# A minibinder against Entamoeba ribosomal protein L27-A

The target is the putative 60S ribosomal protein L27-A from Entamoeba: MSKILAPGRVVIILSGRFAGKKAVVSSVNLQGTKDRKYGFVTVVGVERAPLKITRKMSAKVQQMRTSVKSFCKVINVNHVMPTKYTVSLDQFNLIKEVKINTFEAGKVYPISQKKAISSQFAEEYRKGKESWLFTKLRF

The starting design is a helical minibinder of 77 residues: DAEQRFFDEARRDLIEAFRELMRELTDDPRERAEFDRRLMRLSREAIRVAREKSPMAGLRFFNRALYALWDEFEAAQ

This is the structural model for those sequences.
């Protein structure tokens, strides 16, 4: 479990509101805490996938179609499914900076942090390297 | 039918991911073979759970069972 749920691993959410969505592991706590007595992961994921673009589209159109709605959530390790895919946390450095304390204070995600991560996701999608992370699962 | 296709794809992805992790854990071909045998048994059981309950229930079962199996082999190192 410890090696497979390392930061940078792409996972699929298996329960709750985001079931079926793809996310990247930000941090892992397998021992739990006083308030969470189970193993959990913090994930940053794609709630709304970007649309396809072509080279013939204007830069404005490409930017509008590649907007990404992101989410961050703390989830029981048994409710995330690991995949063979990983992402570079050097390229997705904002994923490493997500703080668990924000969520324990009753907020899901500060709006500014969400916008920054969504912009980073959109930029990486336009580069084409992490296409599987941004592919919508159809069900 | 789309949920079934998701189950089939995700199950295969889990198998591949754990095979890759097992190759990193040990070079022992006997341990790799034993893990693979138990992995494929769990895969067949996940298929039965998916059919009897739902594709997502089958995936949750498979995921939980694989973590338990992995912890057993990791602890043996």
């Amino acid at each position: 479990m410890s090696k497979i749920l390392a930061p940078g691993r792409v996972v699929i959410i298996l329960s709750g509101r985001f079931a079926g969505k793809k996310a990247v592991v930000s941090s892992v706590n397998l021992q739990g805490t006083k308030d969470r007595k189970y193993g959990f992961v913090t994930v940053v994921g794609v709630e709304r996938a970007p649309l396809k673009i072509t080279r013939k589209m204007s830069a404005k159109v490409q930017q509008m179609r590649t907007s990404v709605k992101s989410f961050c959530k703390v989830i029981n390790v048994n409710h995330v499914m690991p995949t063979k895919y990983t992402v570079s946390l050097d390229q997705f450095n904002l994923i490493k900076e997500v703080k668990i304390n924000t969520f324990e204070a009753g907020k899901v995600y500060p709006i500014s942090q969400k916008k920054a991560i969504s912009s980073q996701f959109a930029e990486e999608y336009r580069k084409g390297k992490e296409s599987w992370l941004f592919t919508k699962l159809r069900f | 039918d789309a949920e079934q296709r998701f189950f089939d794809e995700a199950r295969r992805d889990l198998i591949e991911a754990f095979r890759e992790l097992m190759r990193e854990l040990t070079d022992d071909p006997r341990e790799r073979a034993e893990f693979d045998r138990r992995l494929m048994r769990l895969s067949r059981e996940a298929i039965r759970v998916a059919r009897e309950k739902s594709p997502m229930a089958g995936l949750r079962f498979f995921n939980r069972a694989l973590y338990a199996l992995w912890d057993e082999f990791e602890a043996a190192q």

The site on the target draws together distant parts of the chain. It includes the amino terminus (Met1, Lys3, Ile4 and Leu5), strand and loop residues between Arg9 and Gly20, the stretch from Val77 to Tyr85, and Trp132, Leu137, Arg138 and Phe139 toward the carboxyl end. Many of these side chains are nonpolar, and lysines and arginines add positive charge.

Every structure and outcome here reflects how a computational model sees the interface, and none comes from an experiment. Each trial edits the running best, initially the starting design, and is compared with it.

## Trial 1: Y67A and E74D

The pair Y67A and E74D is disfavored by the calculation. Both edits lie in binder helix 3, where one removes a phenol ring and the other shortens an acidic side chain. Neither the starting design nor this variant can be placed reliably on the target, so contacts offer no explanation.

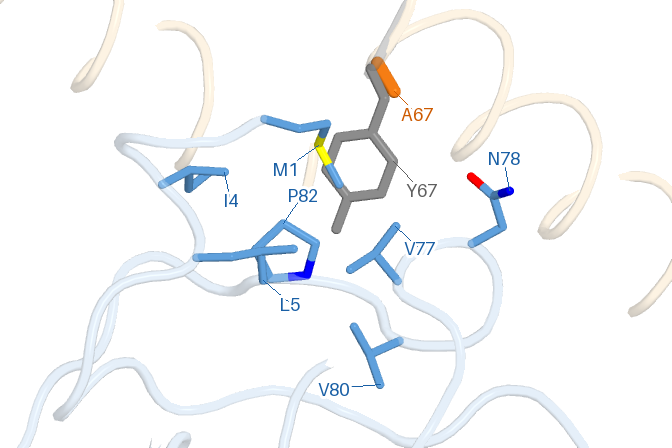
Y67A is shown with target residues including Met1, Leu5, Val77 and Pro82, with the old side chain in gray, the new one in orange and the target's residues in blue. Each close-up shows one of several predicted models, with close polar atoms joined by dashes; the text counts only contacts that most of the models share.

## Trial 2: L14W and E74Y

The calculation disfavors L14W with E74Y. A bulky indole replaces leucine in binder helix 1, and a phenol replaces a carboxylate in helix 3. Aromatic rings offer more surface to bury, but the binder still finds no definite position.

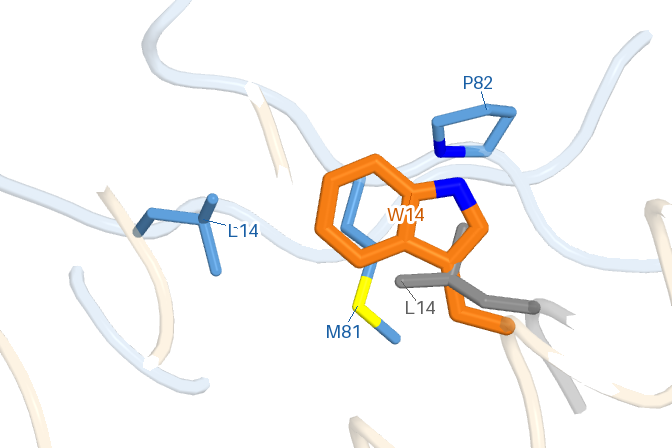
The binder's L14W edit appears with target Leu14, Met81 and Pro82.

## Trial 3: A10L

A10L makes little difference to the calculation. The larger aliphatic side chain on binder helix 1 leaves the docking unresolved, and the edit is not kept.

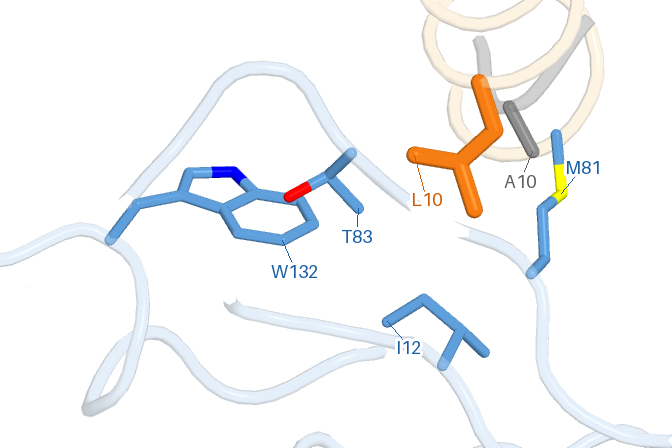
A10L is drawn with target Ile12, Met81, Thr83 and Trp132.

## Trial 4: E9F, Y67H and E74Y

Together, E9F, Y67H and E74Y come out about level with the running best. Glutamates in binder helices 1 and 3 become aromatic, while Tyr67 gives way to a smaller ring. The placement remains uncertain, and the edits could be individually neutral or could offset one another. None is retained.

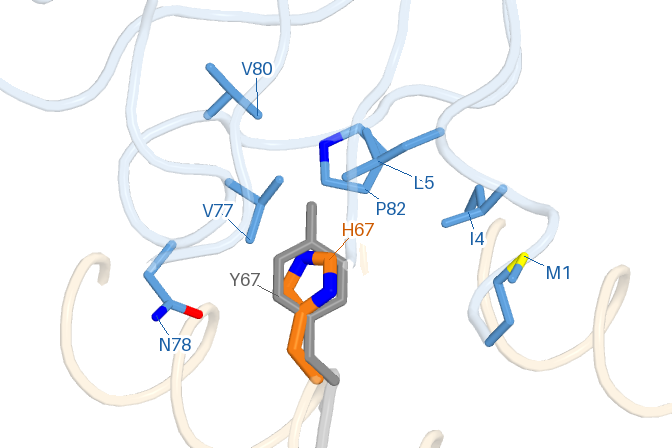
Y67H is shown with target residues including Met1, Val77, Val80 and Pro82.

## Trial 5: E16Q and N63Q

E16Q combined with N63Q is disfavored. The first neutralizes a charge in binder helix 1, and the second lengthens an amide side chain in helix 3 by a methylene group. Without a dependable model of the complex, the loss cannot be traced to either.

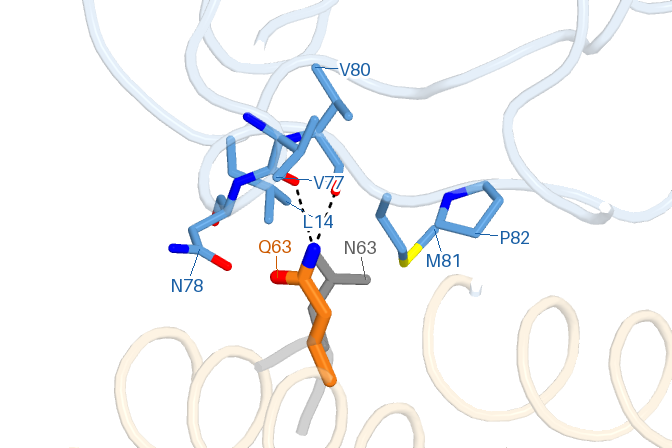
N63Q appears with target residues including Leu14, Asn78, Val80 and Met81.

## Trial 6: A10W and Y67H

The variant carrying A10W and Y67H is disfavored by the calculation. It too lacks a settled position. Y67H was part of a neutral combination in trial 4, which casts some suspicion on the large tryptophan in binder helix 1, but the accompanying edits differ and the cause is not isolated.

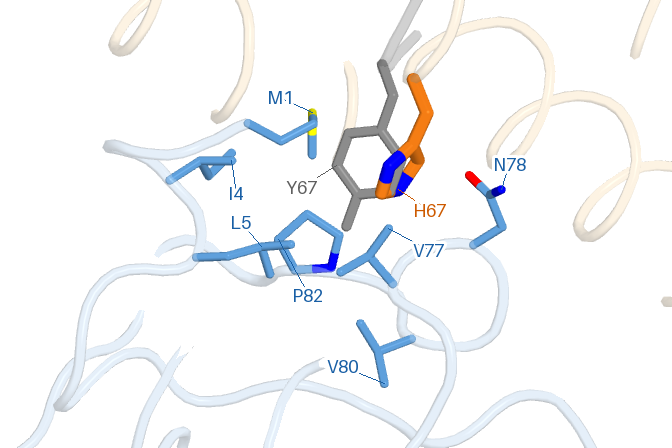
Y67H is drawn with target residues including Ile4, Leu5, Val77 and Pro82.

## Trial 7: A2L, L59A and N63H

The calculation disfavors the set A2L, L59A and N63H. Binder helix 1 gains nonpolar bulk near its start, while helix 3 loses a leucine and exchanges an amide for an imidazole. There are no trustworthy contacts to compare, and the starting design remains the running best.

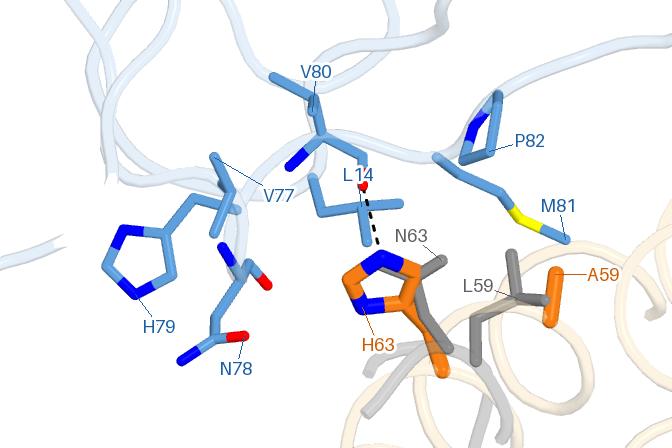
N63H and L59A are shown with target Leu14 and the stretch from Val77 to Pro82.

## Trial 8: E9L and L14N

E9L with L14N is strongly favored by the calculation. With these edits to helix 1, the binder takes up a well-defined position. Its Asn14 rests against target Met81 and forms a hydrogen bond to the backbone of target Pro82, while its Leu9 only grazes target Leu137.

An asparagine amide can donate a hydrogen bond to a backbone carbonyl, which a leucine side chain cannot do, and this directional interaction plausibly helps fix the helix in place. Replacing the charged Glu9 of the binder may also contribute, so the credit belongs to the pair. Both edits are carried forward.

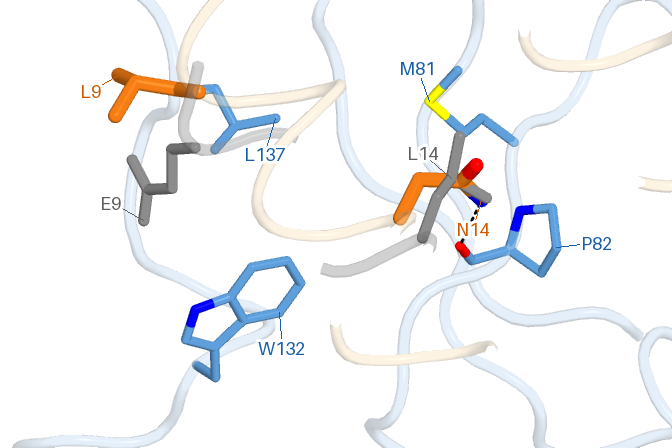
L14N and E9L appear with target Met81, Pro82, Trp132 and Leu137.

## Trial 9: F18Y

F18Y is favored and joins the running best. In binder helix 1, Phe18 lies against target Ile4 and Pro82, whereas Tyr18 keeps only the contact with Ile4. Elsewhere, binder Tyr67 gains contact with target Leu5. The added hydroxyl makes no evident hydrogen bond to the target, so the benefit may come from a small adjustment in packing around the target's amino terminus.

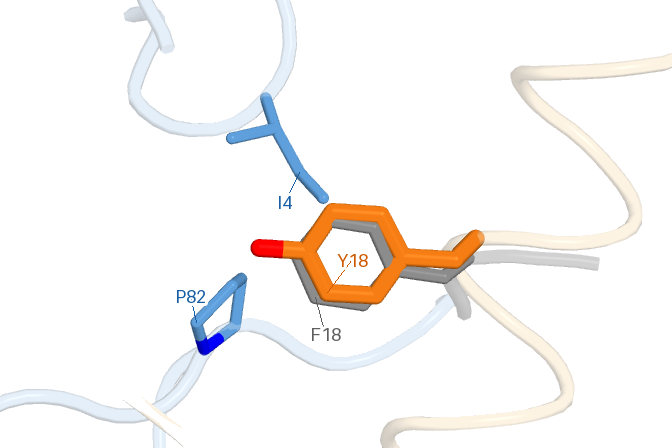
F18Y is drawn with target Ile4 and Pro82.

## Trial 10: N63L

The calculation strongly disfavors N63L. Asn63, in binder helix 3, sits against target Leu14 and Met81 and hydrogen-bonds to the backbone of target Asn78 and Val80. With leucine there, the binder no longer docks convincingly.

Leucine is similar in size, but it would presumably cover those backbone groups without satisfying them. The earlier glutamine and histidine variants are consistent with a preference for asparagine, although they came with other edits in an undocked design.

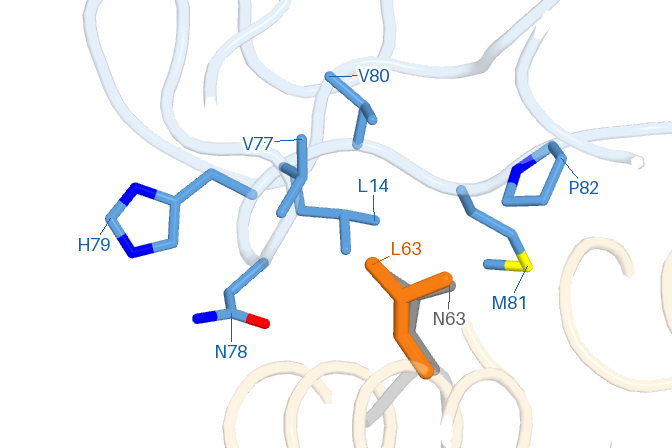
N63L is shown with target residues including Leu14, Asn78, Val80 and Met81.

## Trial 11: L59Y

L59Y is strongly disfavored. Binder Leu59, one helical turn from Asn63, also meets target Leu14 and Met81, and with tyrosine in its place the complex loses its defined arrangement. A long, rigid ring with a polar tip probably fits this nonpolar patch poorly. Alanine was part of a disfavored set in trial 7, so there is no evidence that a smaller residue would help either.

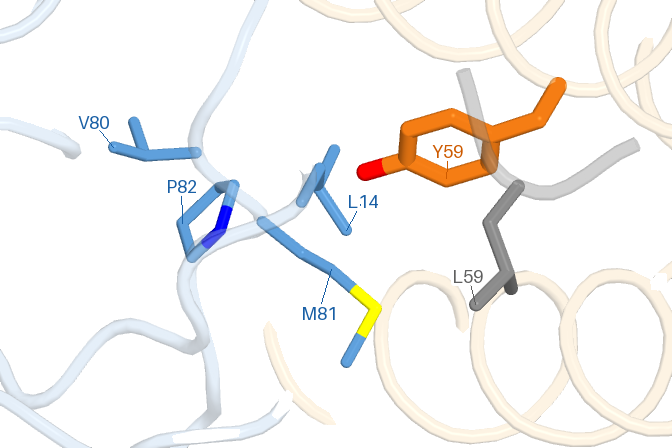
L59Y appears with target Leu14, Val80, Met81 and Pro82.

## Trial 12: E3R, E45R and P55A

The calculation favors E3R, E45R and P55A together, and all are carried forward. In binder helix 1, Glu3 has no persistent partner on the target, whereas Arg3 lies against target Phe139, as arginine often does with aromatic residues. Binder positions 45, in helix 2, and 55, in helix 3, make no lasting target contact before or after.

Further along helix 1, binder Asp13 now meets target Thr83 and forms a backbone-to-backbone hydrogen bond with target Lys84. Binder Glu16 takes over from Glu20 in packing against that lysine. The helix may therefore be better seated, but no single edit can be credited.

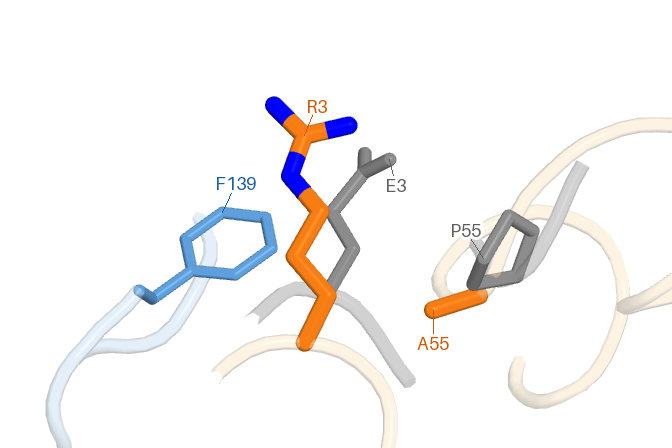
E3R and P55A are drawn with target Phe139.

## Trial 13: W70F

W70F is strongly disfavored by the calculation. Either ring at this position in binder helix 3 merely brushes target Met1, so the local contacts do not explain the result.

The differences appear along helix 1. Binder Phe6 loses target Gly20, and binder Arg5 replaces Arg3 against target Phe139. Binder Asn14 replaces Asp13 against target Thr83 and gains a hydrogen bond to the backbone of target Lys84. Phenylalanine may alter how the binder's helices sit together, although that is only an inference.

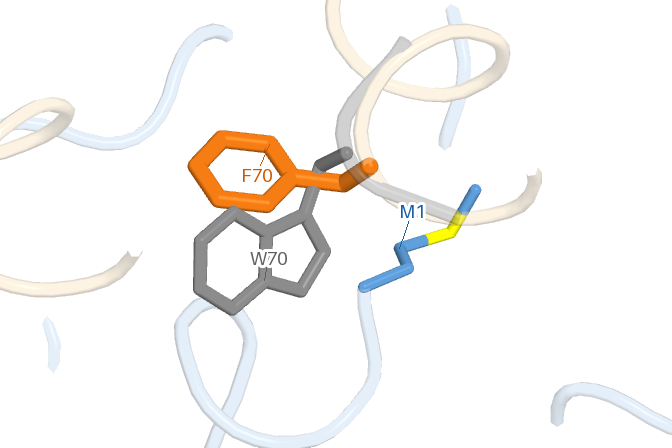
W70F is shown with target Met1.

## Trial 14: M56I, R60K and Y67F

The combination of M56I, R60K and Y67F is disfavored. Each edit to binder helix 3 is chemically conservative, yet each sheds interactions. The flexible Met56 reaches target Leu14, Ala19 and Phe139, while the shorter, branched isoleucine reaches only Phe139. Binder Lys60 still touches target Leu14 but lacks arginine's hydrogen bond to its backbone.

Binder Phe67 keeps target Met1 and Pro82, but loses the packing with target Leu5 and Val77 and, having no hydroxyl, the hydrogen bonds to the backbone of Val77 and Val80. Binder Ala17 also parts from target Lys84, and binder Asp71 from the backbone of target Met1. A new contact between binder Phe62 and target Met81 apparently does not compensate, and each edit's share of the loss is unknown.

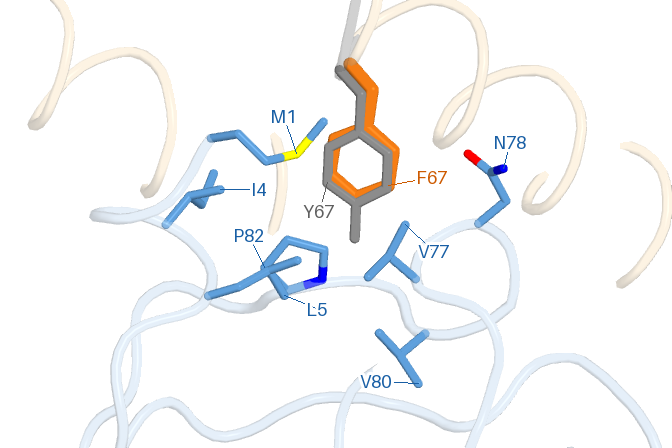
Y67F appears with target residues including Met1, Leu5, Val77, Val80 and Pro82.

## Trial 15: A17I, E20D and L21M

The calculation strongly disfavors A17I, E20D and L21M as a group. In binder helix 1, Ile17 touches target Thr83 and Lys84 as alanine does. Binder Asp20 forms a salt bridge with that lysine, which Glu20 scarcely reaches, and binder Met21 keeps leucine's contact with target Ile4 but not with Lys3.

Meanwhile, binder Asp13 and Glu16 lose their hold on target Thr83 and Lys84, including the backbone hydrogen bond. One possibility is that the bulkier isoleucine props the helix away from this loop, though the edits are not separated. A new salt bridge does not by itself ensure a better predicted interface.

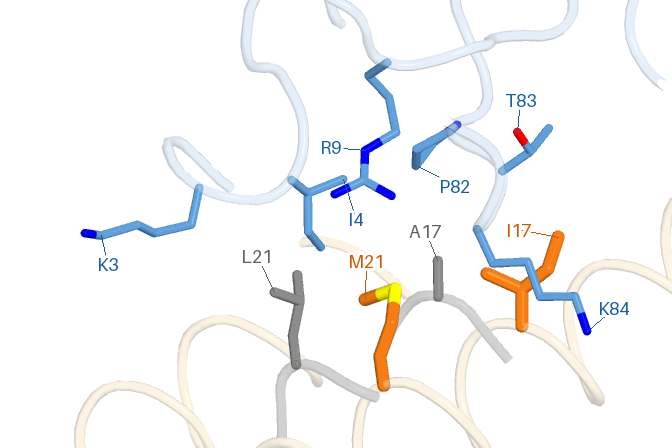
A17I and L21M are drawn with target residues including Lys3, Ile4, Thr83 and Lys84.

## Trial 16: W70M

The calculation is roughly indifferent to W70M, and the running best keeps Trp70. Methionine gives up the faint contact with target Met1, and binder Arg3 leaves target Phe139, which suggests that neither contact is essential. It also shows that loss of the indole cannot alone account for the W70F result. A flexible chain may adapt where a phenyl ring cannot, but the contacts do not settle the matter.

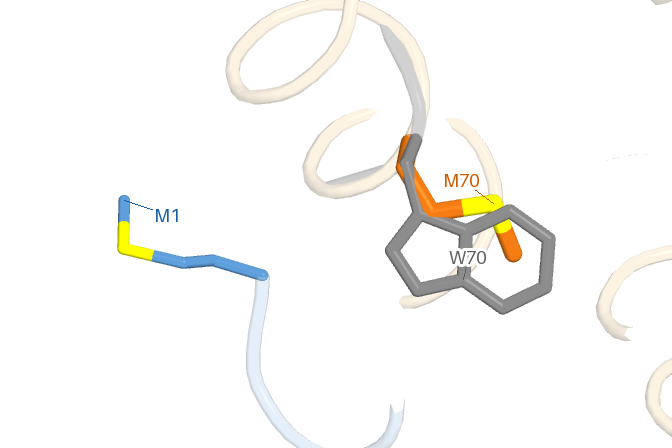
W70M is shown with target Met1.

## The final design

The best design overall comes from trial 12 and carries E3R, E9L, L14N, F18Y, E45R and P55A. It is strongly favored over the start, and its interface is predicted with confidence.

Its sequence is: DARQRFFDLARRDNIEAYRELMRELTDDPRERAEFDRRLMRLSRRAIRVAREKSAMAGLRFFNRALYALWDEFEAAQ

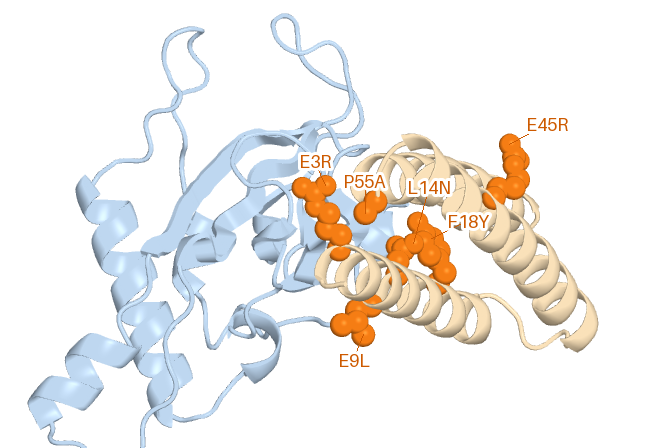
The whole final complex is shown with the target in pale blue, the binder in pale orange and the side chains that differ from the start as orange spheres.

## What this target wants from a binder

The predictions favor a binder whose helices 1 and 3 cover the target's nonpolar side chains while offering hydrogen bonds to its backbone, especially from Val77 to Lys84. Short amides suit binder positions 14 and 63, both of which touch target Met81 and bond to the nearby backbone. The evidence is most direct for Asn63. Binder Tyr67 and Arg60 also combine packing with backbone hydrogen bonds, although their support comes from grouped edits.

For packing, the predictions favor leucine at binder position 59, against target Leu14 and Met81, and tyrosine over phenylalanine at position 18, against target Ile4. A flexible Met56, a small Ala17 and an aliphatic Leu21 also appear to suit the binder. The modelled interface further includes binder Phe6 against target Ile12, Gly20, Leu137 and Phe139, and a salt bridge from binder Glu24 to target Lys3, though neither binder position is tested.

The changes to avoid, on these predictions, are leucine at binder position 63, tyrosine at 59 and phenylalanine at 70, along with combinations that loosen helix 1 from target Thr83 and Lys84. Even a conservative substitution deserves caution when it removes a hydrogen bond to the target's backbone.